# Reshaping a minibinder against a Neisseriaceae BRCT domain-containing protein

The starting design was a 63-residue minibinder that laid its strands and C-terminal tail against a BRCT domain-containing protein from Neisseriaceae. All structures and binding effects described here were computed, not measured.

Target sequence, possibly one domain of the protein: MYIQFIYTNKEGITAEKNVRGISANETHLQAFDSKEKIVKTFILNSIQNSEITIQETGEIITVKNLDKYLPLFEPSYPKKNRHPDKLQICFTGFSKERRDYLEELANNIDMLWVTKQAGKNLKILVCGNNAGPKKIDQAIENKATIWNEGNFLEWIEKTIT

Starting binder: DFDEDEEYGKLIFNSSPDYVRVLLYKDLGDGRYKVYYAYYDLEEQIDDVYASQEADDSTLELN

Predicted complex (target, then binder):
Amino acid sequence: MYIQFIYTNKEGITAEKNVRGISANETHLQAFDSKEKIVKTFILNSIQNSEITIQETGEIITVKNLDKYLPLFEPSYPKKNRHPDKLQICFTGFSKERRDYLEELANNIDMLWVTKQAGKNLKILVCGNNAGPKKIDQAIENKATIWNEGNFLEWIEKTIT
Amino acid sequence: DFDEDEEYGKLIFNSSPDYVRVLLYKDLGDGRYKVYYAYYDLEEQIDDVYASQEADDSTLELN
């Protein structure tokens, strides 16, 4: 579902916008520009006459009422898959090829949830030779277990058995 | 590369029972920004950065 509106940017340039994948808050609209293949952010107050047209139906809606229509739009962002019953594990300081291999091993273990970030709920940080001290310090502060590759591989071996 | 210890500007776009979606941005100078698209968990920490891009004022209108 696409929308159209007339928008004046900070430089005073007024143009027609045609976008999809609509998200909004009280001040901003976020949408995907399919021509440029990029996500853009617009200031709601800079939309001319506060009017937005739904292209497929021709319906004109106001910025004030936009929140009532948001559930009808297909979002431009992936749904977050969450696994609160799994142990979060993150790999850092490896080459891409080695990281992909280790992550694949972890992905085959049902109790593990591989994450790309060392967040507050991380349980295990597996460190390669190039692991930075900042990510390690953060993991320790969050009470995660710090492993090297050998610790992880030994644990995998015991867990499979 | 996302650095969770750094200070970012934030725009919050939605919340759900399971997550909060955020746009984080850092001024690179000369009218350019590094933008991260992320989820906060319900404990208000960054859970997942699912995309990033460089943007200028024509892509990212803040004020």

On the binder's first strand, F13 rested against target S23, A24, H28 and Q30. On the fourth, D47 formed salt bridges with target K80 and R82. The tail ran alongside target T41, pairing backbone to backbone, while its E61 reached target Y7, N9 and K10. Each trial was compared with the parent sequence, meaning the best design at that point.

## Trial 1: E4P, Y37F and I46L

Predicted engagement of the target intensified with E4P, Y37F and I46L. The loop proline settled against target K116, and L46 on the fourth strand met target Q117, where isoleucine had lacked a steady partner. F37 still touched target V39 without the hydroxyl. Added packing may explain the gain, though no substitution was isolated. All three were carried forward.

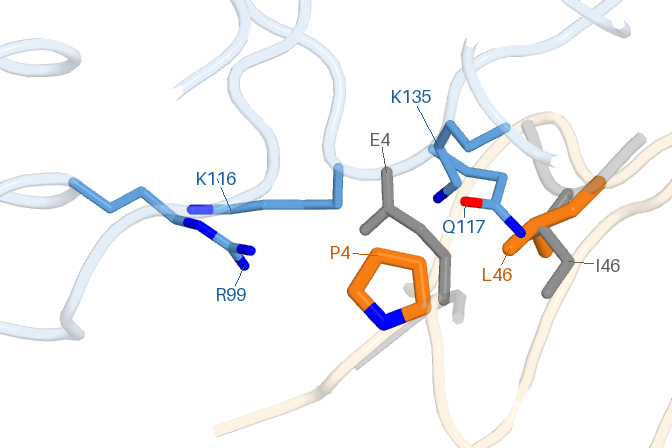
E4P and I46L near target K116 and Q117, with the old binder laid onto the new pose, old side chains gray, new ones orange and target residues blue. Here and below, any dashes link polar atoms that lie close in one sampled model; the text goes by what most predictions agree on, which may be fewer bonds.

## Trial 2: D48P and E54D

With D48P and E54D, modelled binding weakened, and neither was kept. Binder position 48 exchanged target K80 for Q117, while the shortened residue 54 lost a glancing contact with target I38. Proline lacks a backbone NH and may have disturbed the fourth strand.

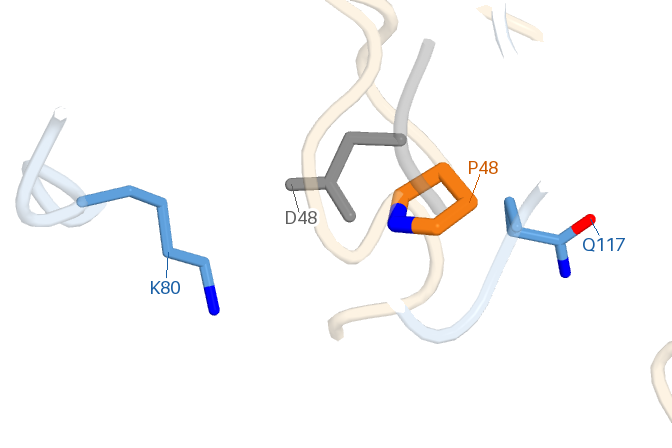
D48P with target K80 and Q117.

## Trial 3: S15M and E61T

For predicted binding, S15M with E61T was detrimental. The loop methionine found target S23, but the tail threonine lost glutamate's hydrogen bonds to target Y7 and the K10 backbone. Its own backbone stayed anchored, so shorter side-chain reach was a plausible cost. Both were dropped.

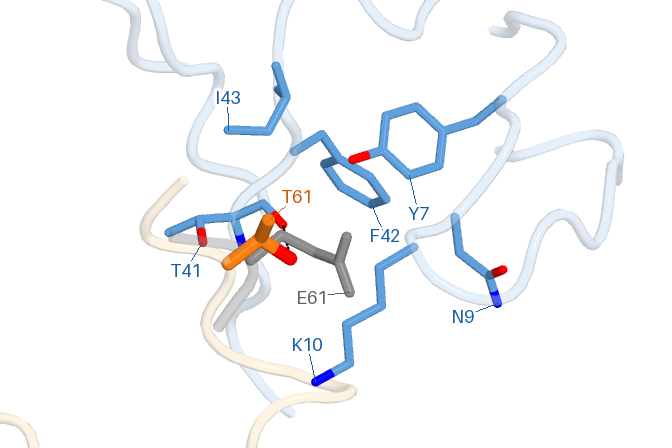
E61T among target Y7, N9, K10, T41 and I43.

## Trial 4: R21M and F37W

Against the parent sequence, R21M with F37W was predicted to bind worse and was discarded. These middle-strand positions kept their respective contacts with target Y77 and V39, and tryptophan even added a hydrogen bond to target Q30. The contacts did not explain the decline.

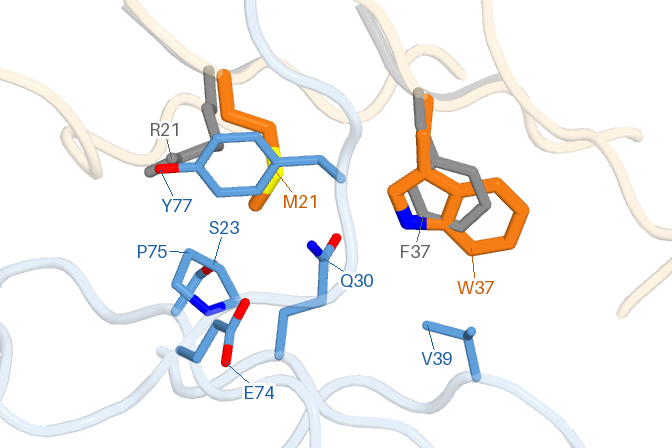
R21M and F37W near target Q30, V39 and Y77.

## Trial 5: Y39D

Computed engagement by the Y39D variant waned sharply, and the parent sequence stood. This third-strand tyrosine had leaned on target K80 and hydrogen-bonded to the target's P78 backbone. The variant could not be placed reliably, suggesting that this parent sequence depended on those contacts.

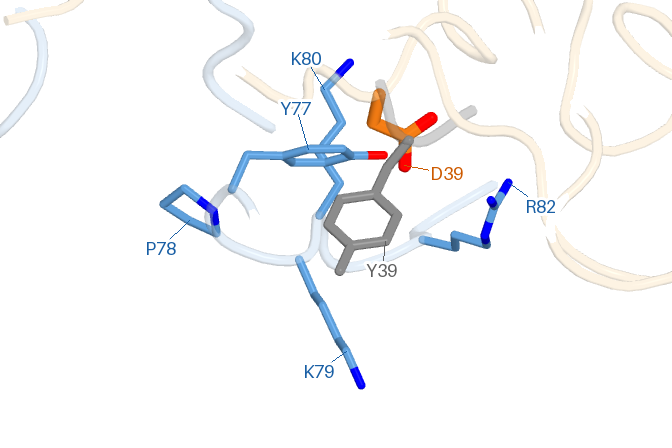
Y39D beside target Y77, P78, K79 and K80.

## Trial 6: D47L

With D47L, predicted binding held about steady, and the substitution was not adopted. Leucine gave up the fourth-strand salt bridges to target K80 and R82 and only grazed target Y77 and R82. Those bridges may have been worth little overall, as often happens when water competes for charges.

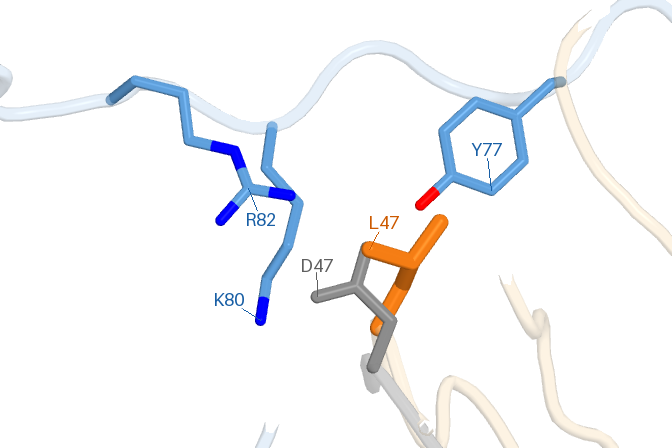
D47L near target Y77, K80 and R82.

## Trial 7: D47L and T59D

Pairing D47L with T59D was beneficial for modelled binding. In the tail, D59 kept threonine's backbone pairing with target T41 and added a salt bridge to target K40, despite the target's acidic E36 nearby. L47 now lay against target Q117 and bonded to it through the main chain, while binder D41 and E44 gained links to target K79 and K120, respectively.

Since D47L alone had been neutral, the gain pointed to T59D, by itself or in concert with the leucine. Both were carried forward.

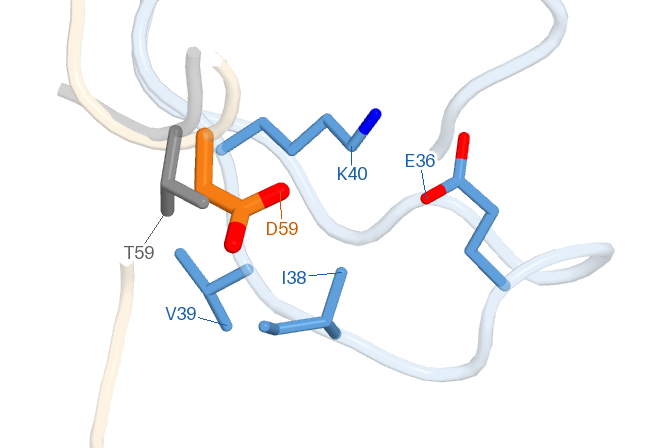
T59D with target E36, I38, V39 and K40.

## Trial 8: L47V

Relative to the new parent sequence, L47V bound worse in the prediction and was set aside. Valine lost target Q117, and binder D41 lost its salt bridges to target K79 and R82. The shorter, beta-branched side chain may have changed how the fourth strand and its neighbour sat.

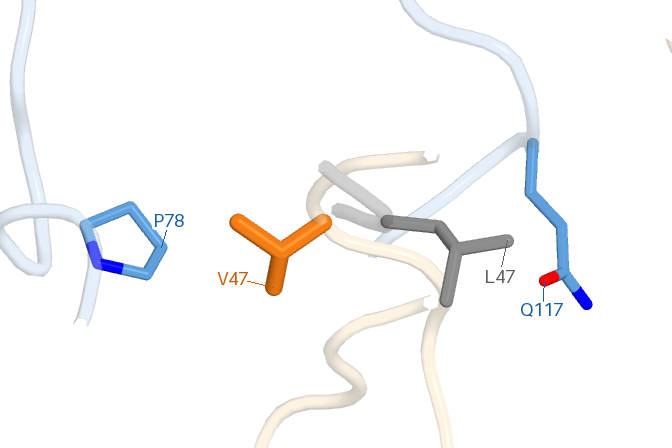
L47V with target P78 and Q117.

## Trial 9: D59M

Predicted engagement fell steeply with D59M, so the aspartate stayed. Methionine preserved the tail's contact with target I38 and backbone pairing with target T41, but lost target K40 entirely. Although contacts also shifted elsewhere, this suggested that the lysine was better served by a carboxylate than by hydrophobic bulk.

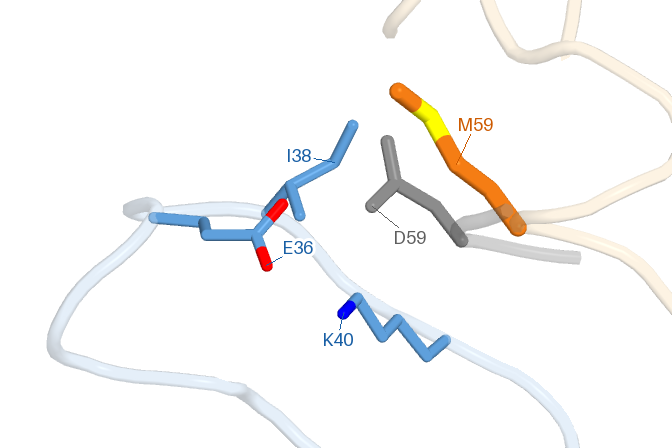
D59M beside target E36, I38 and K40.

## Trial 10: D48Y and E61S

With D48Y and E61S, computed binding weakened greatly, and both were rejected. Tyrosine still touched target K80 but surrendered aspartate's salt bridge to target R82 and hydrogen bond to target Y77. In the tail, serine fell short of target Y7, N9 and K10, as threonine had. Either loss could have dominated.

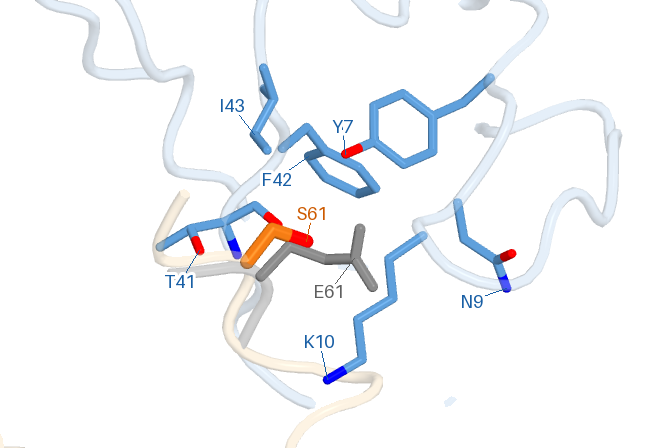
E61S among target Y7, N9, K10, F42 and I43.

## Trial 11: L11M, S58R and L62I

For predicted binding, L11M, S58R and L62I were together about neutral, and none was retained. M11 on the first strand still lay against target H28, and I62 held that histidine through its backbone, which asks little of a side chain. The tail's new arginine reached target E11 without evident net benefit.

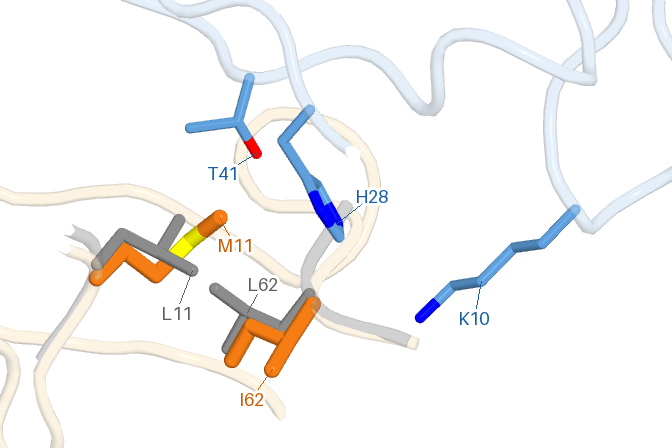
L11M and L62I around target K10, H28 and T41.

## Trial 12: Y39D

Compared with the current parent sequence, Y39D was predicted to bind better and was carried forward. Tyrosine had contacted target S76, Y77 and P78, whereas aspartate merely brushed Y77. However, binder R21 and Y50 now packed against that target ring, and binder F37 reached target Q30.

The same substitution had been very costly in trial 5, before D47L and T59D. Perhaps those changes secured the binder enough that removing the tyrosine let its neighbours repack.

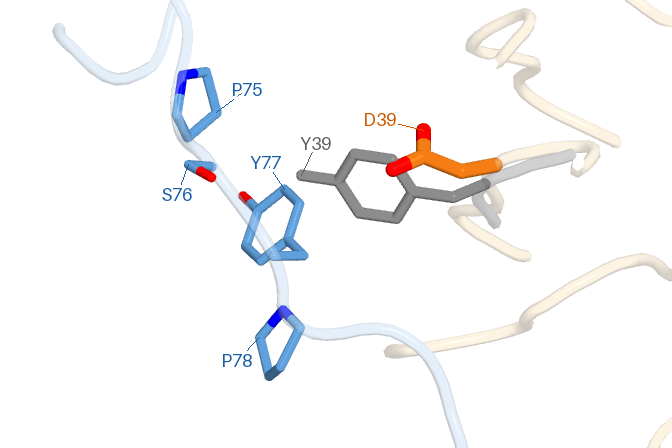
Y39D alongside target P75, S76, Y77 and P78.

## Trial 13: F13N and E43P

Modelled engagement by the F13N and E43P variant dropped drastically, leaving no dependable pose, and neither was kept. F13 had covered target S23, A24, N25, H28 and Q30, while E43 had only skimmed target K120. A polar residue on that patch, a stiffened binder loop, or both could have been responsible.

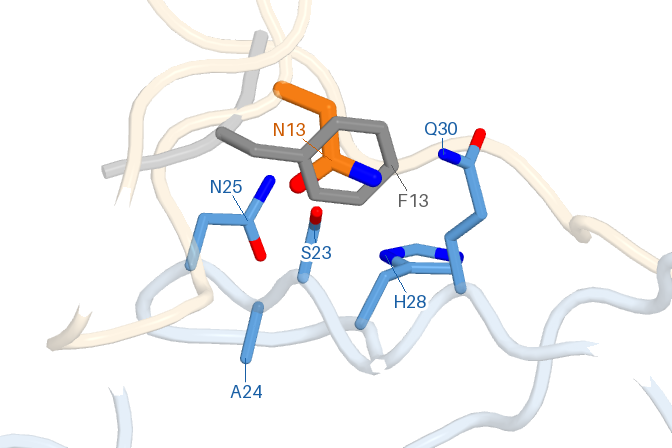
F13N near target S23, H28 and Q30, with the variant laid onto the earlier design's pose.

## Trial 14: F13V, V35Q and D57S

With F13V, V35Q and D57S, expected binding weakened severely, and the set was dropped. No reliable complex emerged. The changes removed the first-strand ring and the tail carboxylate that had paired with target K10. V35 had no steady target contact, so any harm there may have come through the binder's own sheet.

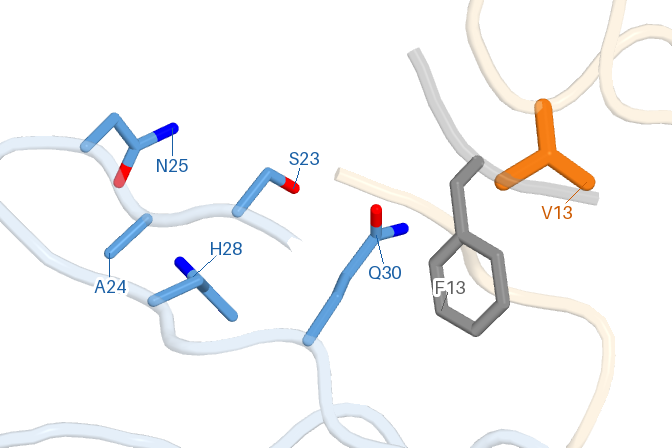
F13V with target S23, A24, N25, H28 and Q30.

## Trial 15: F13V, V35Q and L42K

Combining F13V, V35Q and L42K was highly detrimental to predicted binding, and the parent sequence remained. Again the binder's placement was uncertain. Its loop residue L42, like V35, had lacked a regular target partner. With binder D57 intact this time, suspicion fell on the shared F13V and V35Q, without separating them.

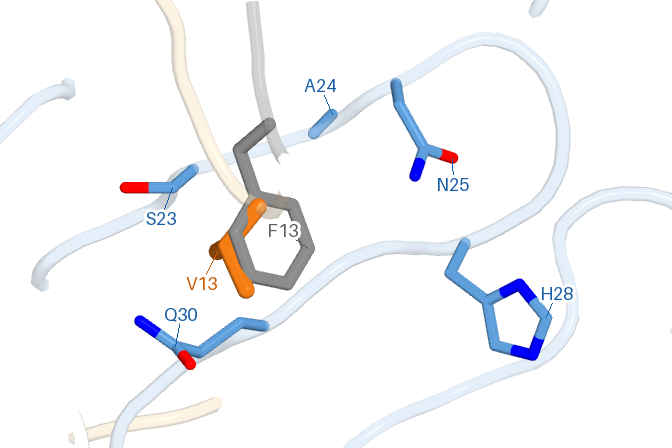
F13V near target A24, H28 and Q30, with the variant laid onto the earlier design's pose.

## Trial 16: P4E, Q53M and D59T

Set against the parent sequence, P4E, Q53M and D59T gave worse computed binding and were not kept. E4 gained a salt bridge to target K135, but T59 lost the one to target K40 and its backbone pairing with target T41. On the fourth strand, methionine could not replace glutamine's hydrogen bond to the target's V39 backbone. The losses apparently outweighed the gain.

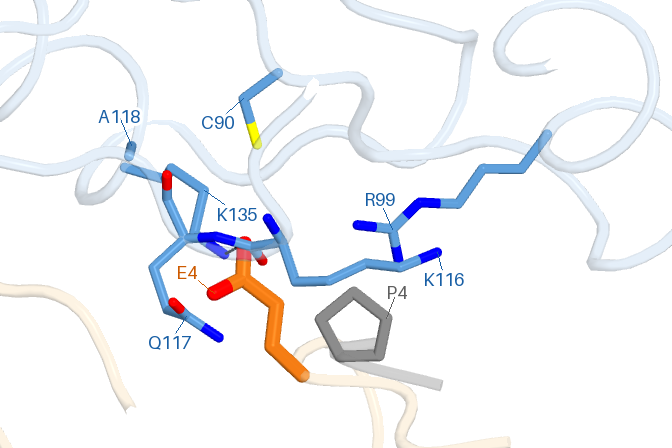
P4E among target R99, K116, Q117 and K135.

## Trial 17: D5E and L60A

Predicted engagement diminished greatly with D5E and L60A, and both were discarded. The longer loop acid still held target T92 and K135 but lost the salt bridge to target R99. In the tail, alanine scarcely reached target T41, where leucine had packed. Altered charge placement and lost bulk were both plausible causes.

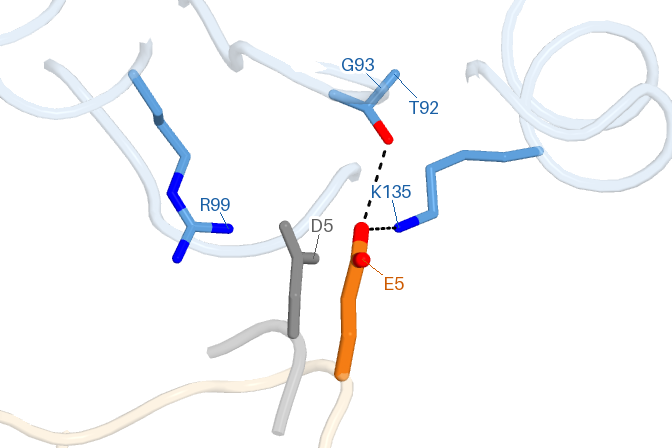
D5E with target T92, G93, R99 and K135.

## Trial 18: F13V

With F13V alone, modelled binding was essentially unchanged, and phenylalanine stayed. Valine covered less of the patch but touched target Q30 and paired its backbone with target A24. The ring therefore seemed dispensable, making V35Q the leading suspect in trials 14 and 15, although it was never tested alone.

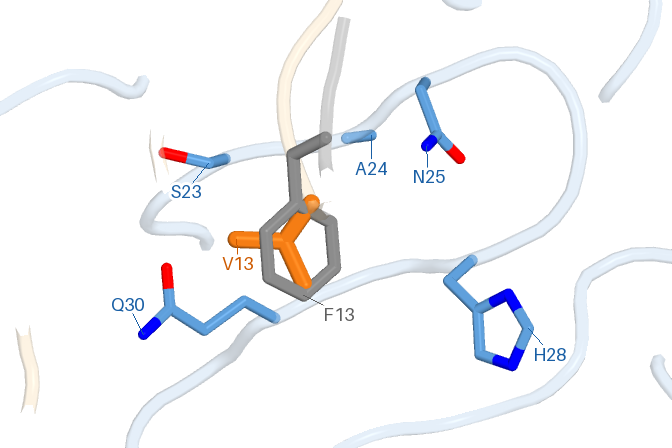
F13V beside target S23, A24, N25, H28 and Q30.

## What the target wants from a binder

The best design came from trial 12. It carried E4P, Y37F, Y39D, I46L, D47L and T59D, had a confidently modelled interface, and was predicted to bind far better than the start.

Final binder: DFDPDEEYGKLIFNSSPDYVRVLLYKDLGDGRYKVYFADYDLEEQLLDVYASQEADDSDLELN

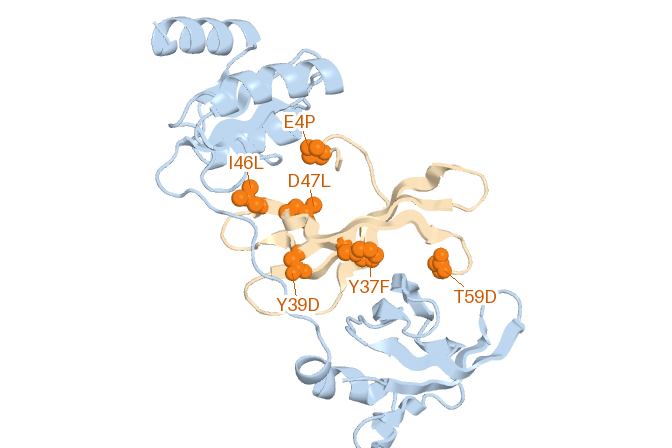
The whole final complex, with the target pale blue, the binder pale orange and side chains that differ from the start as orange spheres.

The predictions favored acids of the right length in particular places: binder D59 against target K40, D5 between target R99 and K135, D48 at target R82, and E61 reaching target Y7 and K10. Only D59 among these was probed alone. Not every salt bridge mattered, since binder D47 could give way to leucine.

For packing, they favored binder P4 at target K116, F37 at target V39, L46 at target W113 and T115, L47 at target Q117, and L60 at target T41, mostly on evidence from combined substitutions. Binder position 13 accepted phenylalanine or valine, and aspartate at 39 helped only once L47 and D59 were present.

They disfavored methionine at binder position 59 and valine at 47. Less directly, they argued against shortening binder residues 60 or 61, replacing D48 or Q53, and putting asparagine at 13 or glutamine at 35, even though position 35 made no steady contact with the target.